User: The target is a TIR domain-containing protein from Kitasatospora.

Target sequence: MPAIFVNYRTGDQEAVAALLDHGLSYRFGSERVFRASKSIAPGSRYPQELIAGVRNCAVLLAVVGPRWFDVQGRDGRPAVEDPEDWPRREIAEAFAVGALVIPVLVGDTPRLRPERLPEPLAALADCQHRRLDLRTSHTDLTRIADELAALIPELAAHDTAVR

Starting nanobody, numbered sequentially: DVQLQESGGGSVQAGGSLTLSCTASGLTDDILLAGWYRQAPGKERELIATIWIDGNIHYKDSVQGRFIITRDNTGDNTKSTVTLQMNRLKPEDTAVYYCNTINLSGLKETWGQGTRVTVSS

Predicted complex (target, then binder):
């Protein structure tokens, strides 16, 4: 199962999720990075694959861009406020299984504050975040990858940067 | 809307060279990442080369030293061309090649329609 789960919100910054996938897959191999548009097999039940991916990951990277709080779900309310919202459920599940959760703040996205998060996600505000600036994205991604290799033995063992 | 047009595919004998071009049009900002993928019959699509906004380049091991990715940075913000020079081609390089870009403001990946490369022994 993949060691890294890339969590993102469609309509926010899904291209950054693809960027992380490209860079981390180069470093650690595509099979160790889960991103839904890449990792879910044809004919598989989508919710089951998402849950399995989160429960078996060592780290979840939560991509938080400038529209993360503004994307609307059903009923026109912010998607993050919906208990059935999949990006929200993935983060909550990562906390529940004790996976490492790292918010990746895109560009000038403000720091997460607990009073702006629904209760199951309040712990995101306490996570040590990393910032990815689009214009320096290779450098910022490399720093994230270096830290993941330092924290997660499976990733270090397959890291192309030590070859 | 960003649109990608690939060209330069075709047939060549082993040991030969081909140059693929991917022209991105409709750009309103810089390309954050551009890459080339390929898909051989019956195989999964694989990433073979990327070039990043700051000029960093990554290659898959199987093409390292034989393929060269470049990007035209002439300052025209509405078009950009990403080129893959493929040297010392082998029959296992036979595949459909796809250009892929992530632009700064697009929020989405953009894919070309693919160009076929056939390398005969």
């Amino acid at each position: 199962m993949p060691a890294i789960f890339v969590n993102y919100r469609t309509g926010d910054q899904e291209a950054v999720a693809a960027l992380l996938d490209h860079g981390l897959s180069y470093r650690f191999g595509s099979e160790r990075v889960f991103r839904a548009s890449k990792s879910i097999a044809p004919g598989s039940r989508y919710p089951q694959e998402l849950i399995a991916g989160v429960r078996n990951c060592a780290v979840l990277l939560a991509v938080v861009g400038p529209r993360w709080f503004d994307v609307q779900g059903r009923d026109g309310r912010p998607a993050v406020e919906d208990p059935e919202d999949w990006p929200r459920r993935e983060i909550a599940e990562a906390f529940a299984v004790g996976a490492l959760v790292i918010p990746v703040l895109v560009g000038d996205t403000p720091r997460l504050r607990p009073e702006r998060l629904p209760e199951p996600l309040a712990a995101l505000a306490d996570c040590q975040h990393r910032r990815l600036d689009l214009r320096t994205s290779h450098t910022d991604l490399t720093r994230i990858a270096d830290e993941l290799a330092a924290l997660i033995p499976e990733l270090a063992a397959h890291d192309t940067a030590v070859r | 809307d960003v649109q990608l047009q690939e060209s330069g595919g075709g047939s060549v004998q082993a040991g030969g060279s081909l140059t693929l071009s991917c022209t991105a049009s409709g750009l309103t900002d810089d390309i954050l990442l551009a890459g080339w993928y390929r898909q051989a019959p019956g195989k999964e699509r694989e990433l073979i080369a990327t070039i990043w906004i700051d000029g960093n380049i990554h290659y898959k091991d199987s093409v390292q030293g034989r393929f060269i990715i470049t990007r035209d940075n002439t300052g025209d913000n509405t078009k950009s061309t990403v080129t893959l020079q493929m040297n010392r081609l082998k029959p296992e390089d036979t595949a459909v090649y796809y250009c892929n870009t992530i632009n700064l403001s697009g929020l989405k990946e953009t894919w070309g329609q693919g160009t076929r490369v056939t390398v005969s022994s």

Advisor: All structures and binding outcomes here are computed predictions, not assay measurements.

User: What do Asp29Ser and Asp30Gly do in the binder's CDR1?

Advisor: Predicted affinity falls sharply. Asp30 forms a salt bridge with the target's Arg135, which glycine cannot keep, while position 29 has no steady contact either way. The lost bridge or a floppier loop may be responsible, but the substitutions are not tested separately. The starting design remains the incumbent.

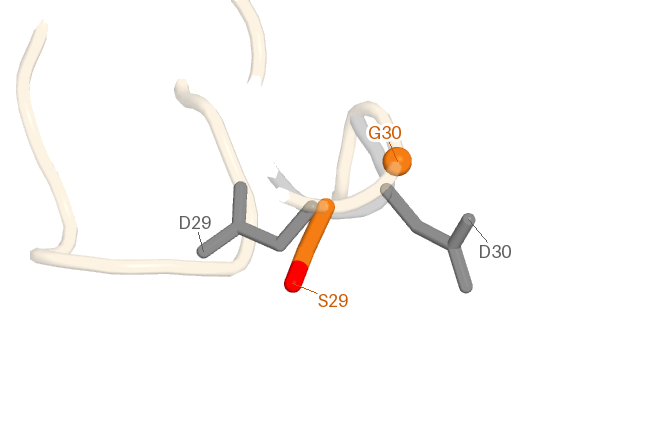
Asp29Ser and Asp30Gly, with the old binder laid onto the new pose: old side chains are gray, new ones orange, and target residues, blue elsewhere, are too distant to draw. Dashes in these pictures mark polar contacts in a single prediction; only those that persist from model to model count as bonds in the text.

User: What about Leu104Glu and Leu107Gln in CDR3?

Advisor: The pair brings a predicted gain and becomes the incumbent. Leu104 lies against the target's Leu134 and Arg135; glutamate keeps the Leu134 contact and adds a salt bridge to Arg135. Residue 107 only grazes the target before and after. The charge pairing is the likelier cause, though it is not isolated.

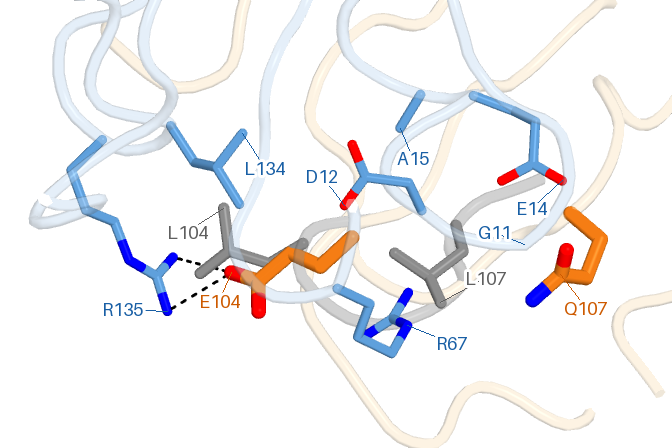
Leu104Glu and Leu107Gln, with target residues including Glu14, Leu134 and Arg135.

User: And His58Gln in CDR2?

Advisor: It is predicted to boost binding and is carried forward. Both side chains rest on the target's Tyr26 and hydrogen-bond to its His138, so the direct contacts do not explain the gain. Around the target's His22, binder Leu47 and Thr50 gain contacts while Tyr37, Ile102 and Glu109 lose some, suggesting that the interface settles differently.

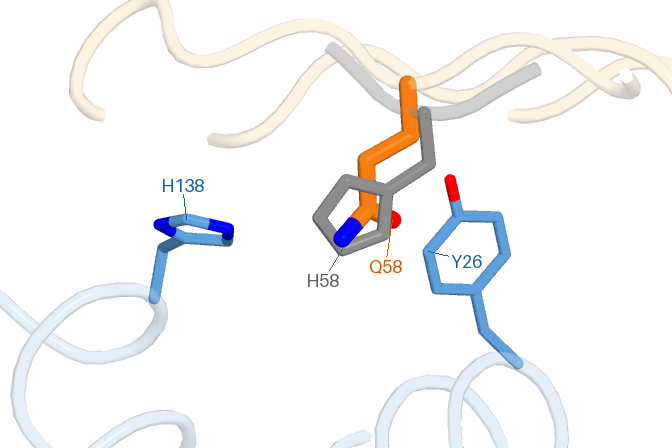
His58Gln, with target Tyr26 and His138.

User: How does Trp52Ser fare, also in CDR2?

Advisor: The predicted loss is large, so the incumbent stays. Tryptophan spreads across the target's Gly23, Ser137, His138 and Leu141, whereas serine only brushes His138. Binder Asp54 picks up contacts nearby, but they apparently cannot replace the surface buried by the broad ring.

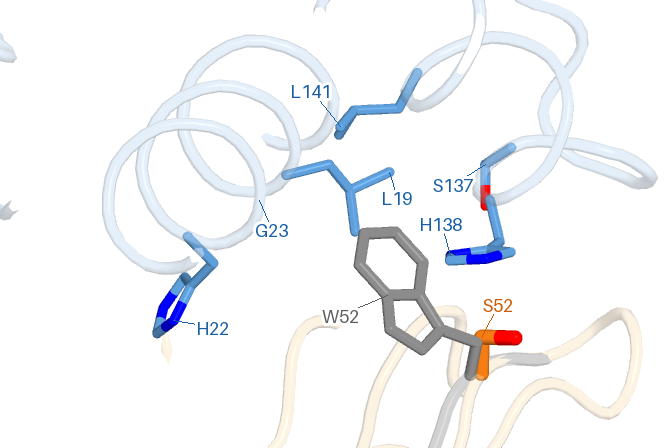
Trp52Ser, with target residues including Gly23, Ser137, His138 and Leu141.

User: What happens with Ile102Thr and Lys108Asn in CDR3?

Advisor: Predicted affinity is about level, and neither is kept. Ile102 covers the target's Ala15, Ala18 and Leu19, and the smaller threonine loses Ala18. Asn108 meets the target's Glu14 and Ala15, where lysine has no steady contact in this incumbent. The effects may cancel, or both may be small.

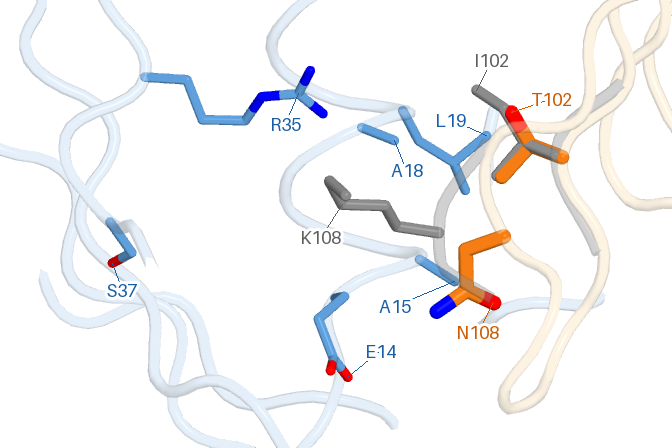
Ile102Thr and Lys108Asn, with target residues including Glu14, Ala15, Ala18 and Leu19.

User: What does Gln58Phe do?

Advisor: It is predicted to diminish binding, so glutamine stays. Phenylalanine still leans on the target's Tyr26, but its ring cannot hydrogen-bond to His138. Binder Thr50 also loses the target's His22, and Trp52 loses Gly23. A nonpolar ring seems a poor match for this partly polar site.

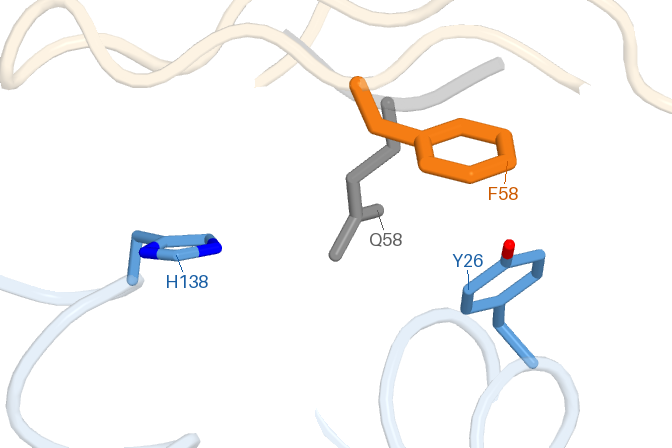
Gln58Phe, with target Tyr26 and His138.

User: How about Asp29Ser, Asp30Ser and Gln58Glu together?

Advisor: Predicted affinity rises, and this variant becomes the incumbent. Glu58 retains glutamine's contacts with the target's Tyr26 and His138, and its charge may strengthen the hydrogen bond. Ser29 makes no steady contact, and Ser30 gives up the salt bridge to the target's Arg135, perhaps affordable now that binder Glu104 pairs with it. No single substitution can take the credit.

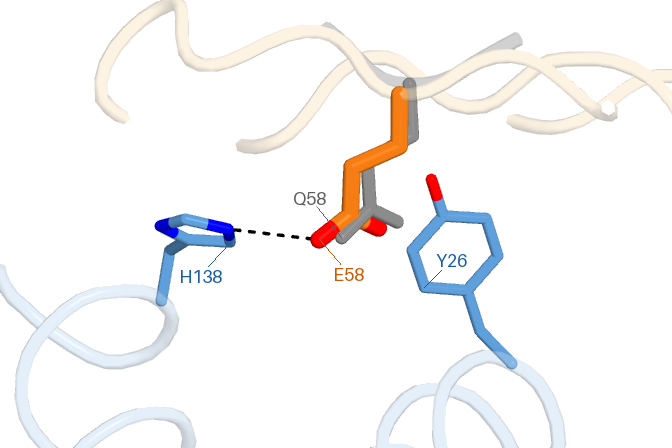
Gln58Glu, with target Tyr26 and His138.

User: What comes of Leu33Tyr in CDR1?

Advisor: Predicted binding hardly moves, and leucine is retained. Both residues sit against the target's Leu19 and His22. Tyrosine adds a hydrogen bond to His22, but binder Thr50 loses its own and Leu47 loses touch with that histidine, so this looks like an even trade.

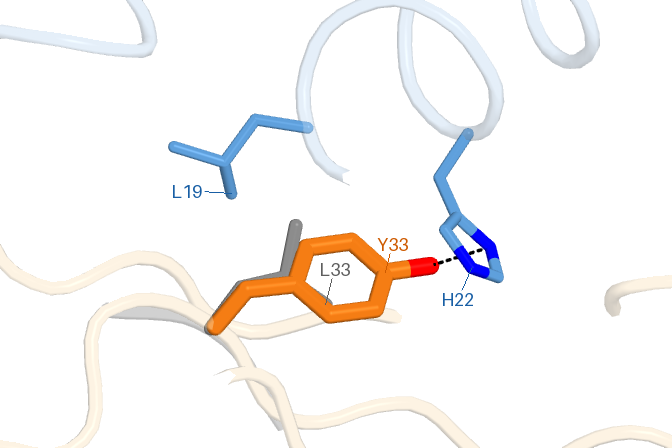
Leu33Tyr, with target Leu19 and His22.

User: And Ile53Gln, Asn56Ile and Glu58His in CDR2?

Advisor: Together they give a large predicted loss and are discarded. Ile53 rests against the target's Arg135, while glutamine only skims Leu134. Residue 56 still contacts the target's His138, and His58 preserves glutamate's partners. Losing the contact at 53 may hurt, but this variant cannot apportion the blame.

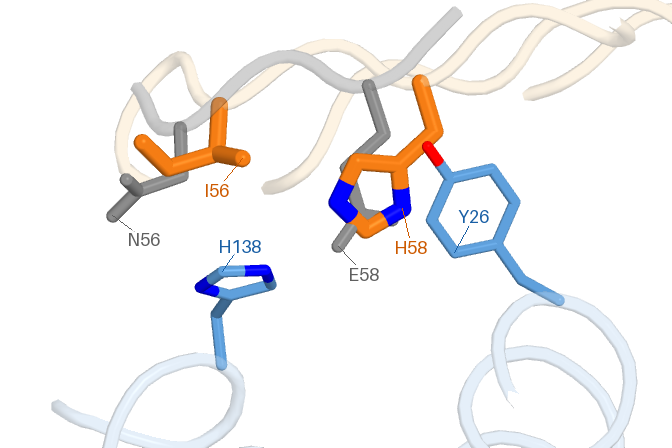
Glu58His and Asn56Ile, with target Tyr26 and His138.

User: What does Glu58His do alone?

Advisor: Predicted affinity falls, though less steeply, and glutamate stays. Histidine keeps the contact with the target's Tyr26 and the bond to His138, but the hydrogen bonds from binder Thr50 to His22 and from the Tyr59 backbone to Tyr26 disappear. A flexible polar chain may fit better than a ring. The comparison also suggests that the substitutions at 53 and 56, taken together, add to the previous variant's loss.

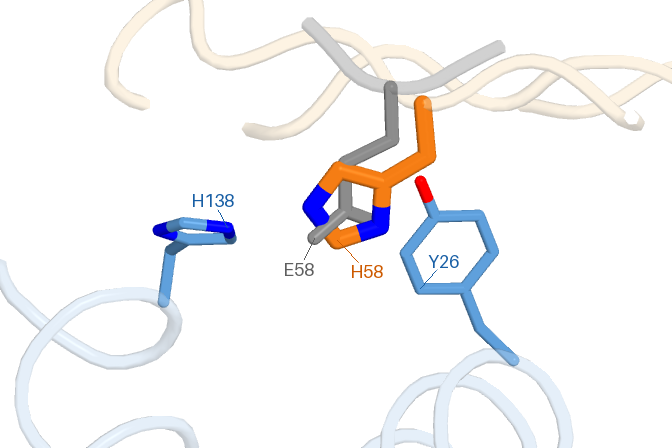
Glu58His, with target Tyr26 and His138.

User: What about Leu33Ala?

Advisor: There is no clear predicted change, and the incumbent stands. Alanine loses the target's His22 and scarcely reaches Leu19. Binder Trp52 now contacts both, and Tyr37 settles against His22, so neighbours may cover for the missing bulk.

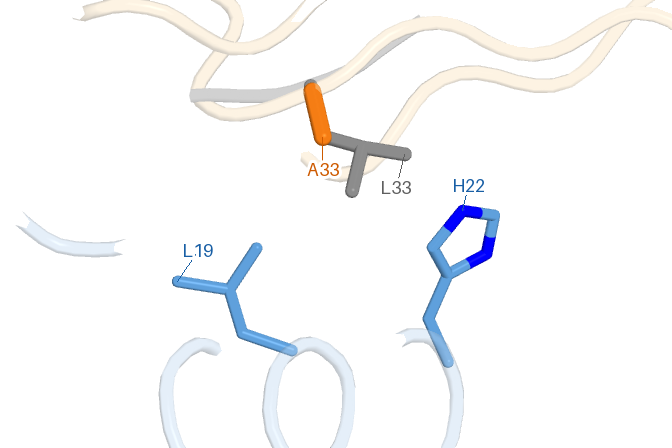
Leu33Ala, with target Leu19 and His22.

User: How do Leu33Ile, Asp54Leu and Ile102Val fare, one in each CDR?

Advisor: They are predicted to diminish binding greatly, and none is kept. Ile33 and Val102 hold the same target contacts as their predecessors. Asp54 lies loosely beside the target's Arg135, Thr136, His138 and Thr139, whereas leucine only grazes Arg135. A greasy side chain may suit that polar patch badly, though the contacts do not settle the cause.

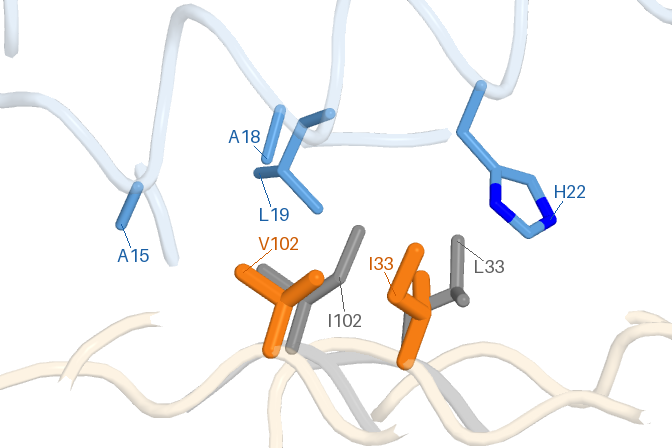
Ile102Val and Leu33Ile, with target Ala15, Ala18, Leu19 and His22.

User: And Glu104Trp with Lys108Asn?

Advisor: Predicted affinity drops steeply, leaving the incumbent in place. Trp104 touches the target's Gln13 and Leu134 but forfeits the salt bridge to Arg135. Asn108 stays against the target's Glu14 and Ala15, without the salt bridge that lysine makes to Glu14 in this incumbent. Losing both charge pairs plausibly explains the drop, though their shares are unknown.

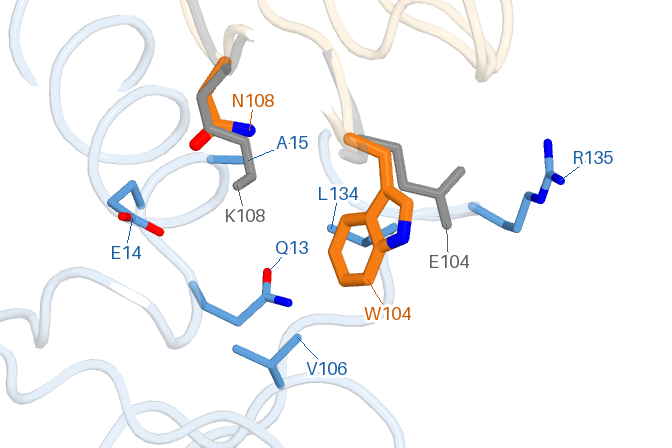
Glu104Trp and Lys108Asn, with target residues including Gln13, Glu14, Leu134 and Arg135.

User: What does Ser30Pro do in CDR1?

Advisor: Predicted binding is essentially unchanged, so serine stays. Either residue makes only glancing contact with the target's Arg135, which suggests little now depends on this side chain. Binder Lys108 and Glu109 shed some packing without evident cost.

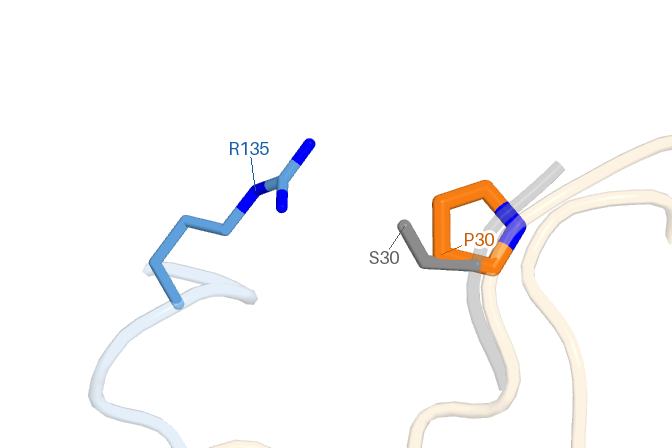
Ser30Pro, with target Arg135.

User: What about Thr50Asn in CDR2?

Advisor: Predicted affinity holds steady, and threonine is retained. Thr50 touches and hydrogen-bonds to the target's His22, while asparagine has no steady contact. Binder Tyr37 and Ile102 close against His22 instead, so the threonine's bond appears dispensable.

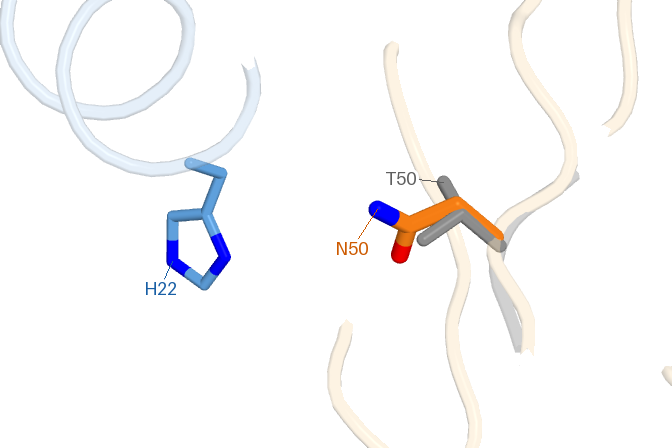
Thr50Asn, with target His22.

User: How does Trp52Met fare?

Advisor: It gives a large predicted loss and is dropped. No reliable binding pose emerges, so methionine's contacts cannot be described. Given the serine result, the target's patch at Gly23, Ser137, His138 and Leu141 probably needs a broad, rigid ring that a flexible hydrophobic chain cannot imitate.

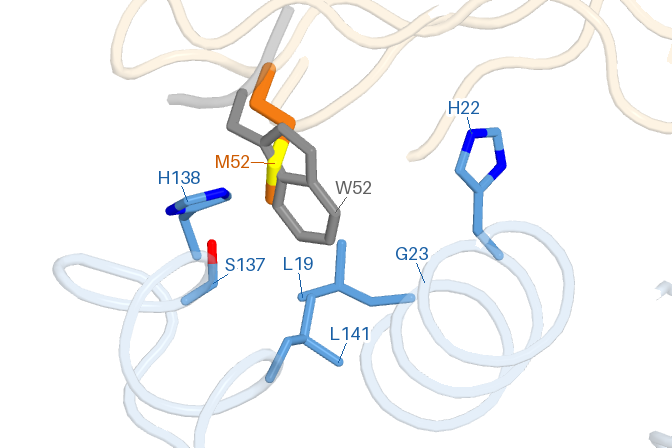
Trp52Met, with target residues including Gly23, Ser137, His138 and Leu141.

User: And Asn56Ser with Glu58Tyr?

Advisor: Predicted affinity falls a long way, and the incumbent stays. Ser56 keeps asparagine's contact with the target's His138 and adds a hydrogen bond. Tyr58 still meets the target's Tyr26 but bonds to Thr160 instead of His138, and binder Trp52 loses Gly23. This fits the pattern of rings doing poorly at 58, although serine may contribute.

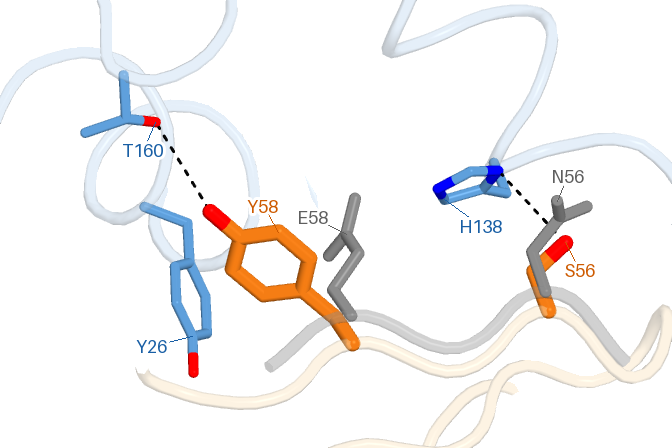
Glu58Tyr and Asn56Ser, with target Tyr26, His138 and Thr160.

User: Which design is best overall?

Advisor: It is the incumbent carrying Asp29Ser, Asp30Ser, His58Glu, Leu104Glu and Leu107Gln relative to the start. Its predicted affinity is far higher than the starting design's, and its interface is modelled with confidence.

Final sequence: DVQLQESGGGSVQAGGSLTLSCTASGLTSSILLAGWYRQAPGKERELIATIWIDGNIEYKDSVQGRFIITRDNTGDNTKSTVTLQMNRLKPEDTAVYYCNTINESGQKETWGQGTRVTVSS

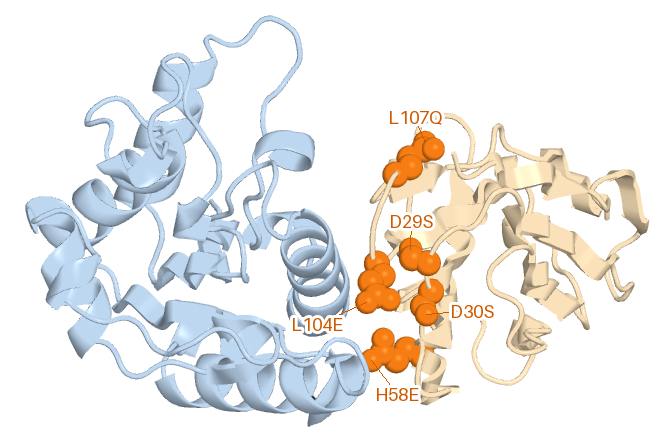
The final complex, with the target pale blue, the binder pale orange and side chains that differ from the start as orange spheres.

User: What does this target want from a binder?

Advisor: The predictions favor tryptophan at binder position 52, covering the target's Gly23, Ser137, His138 and Leu141. At 58 they favor glutamate or glutamine, flexible polar chains that lie on the target's Tyr26 and hydrogen-bond to His138. They also support an acid at 104 facing the target's Arg135 and, less certainly, lysine at 108 facing its Glu14, though both are only changed in combinations.

Binder Leu32, Leu33 and Ile102 supply nonpolar contact around the target's Leu19, and Glu109 pairs with its Arg35; positions 32 and 109 are untested. Positions 33 and 50 tolerate the single substitutions tried, as does 30 with Glu104 in place.

The predictions argue against serine or methionine at 52, rings at 58, and removing both CDR3 salt bridges at 104 and 108. Ile53, Asp54 and Asn56 are safest left alone, since every variant altering them shows a large predicted loss, though always alongside other substitutions.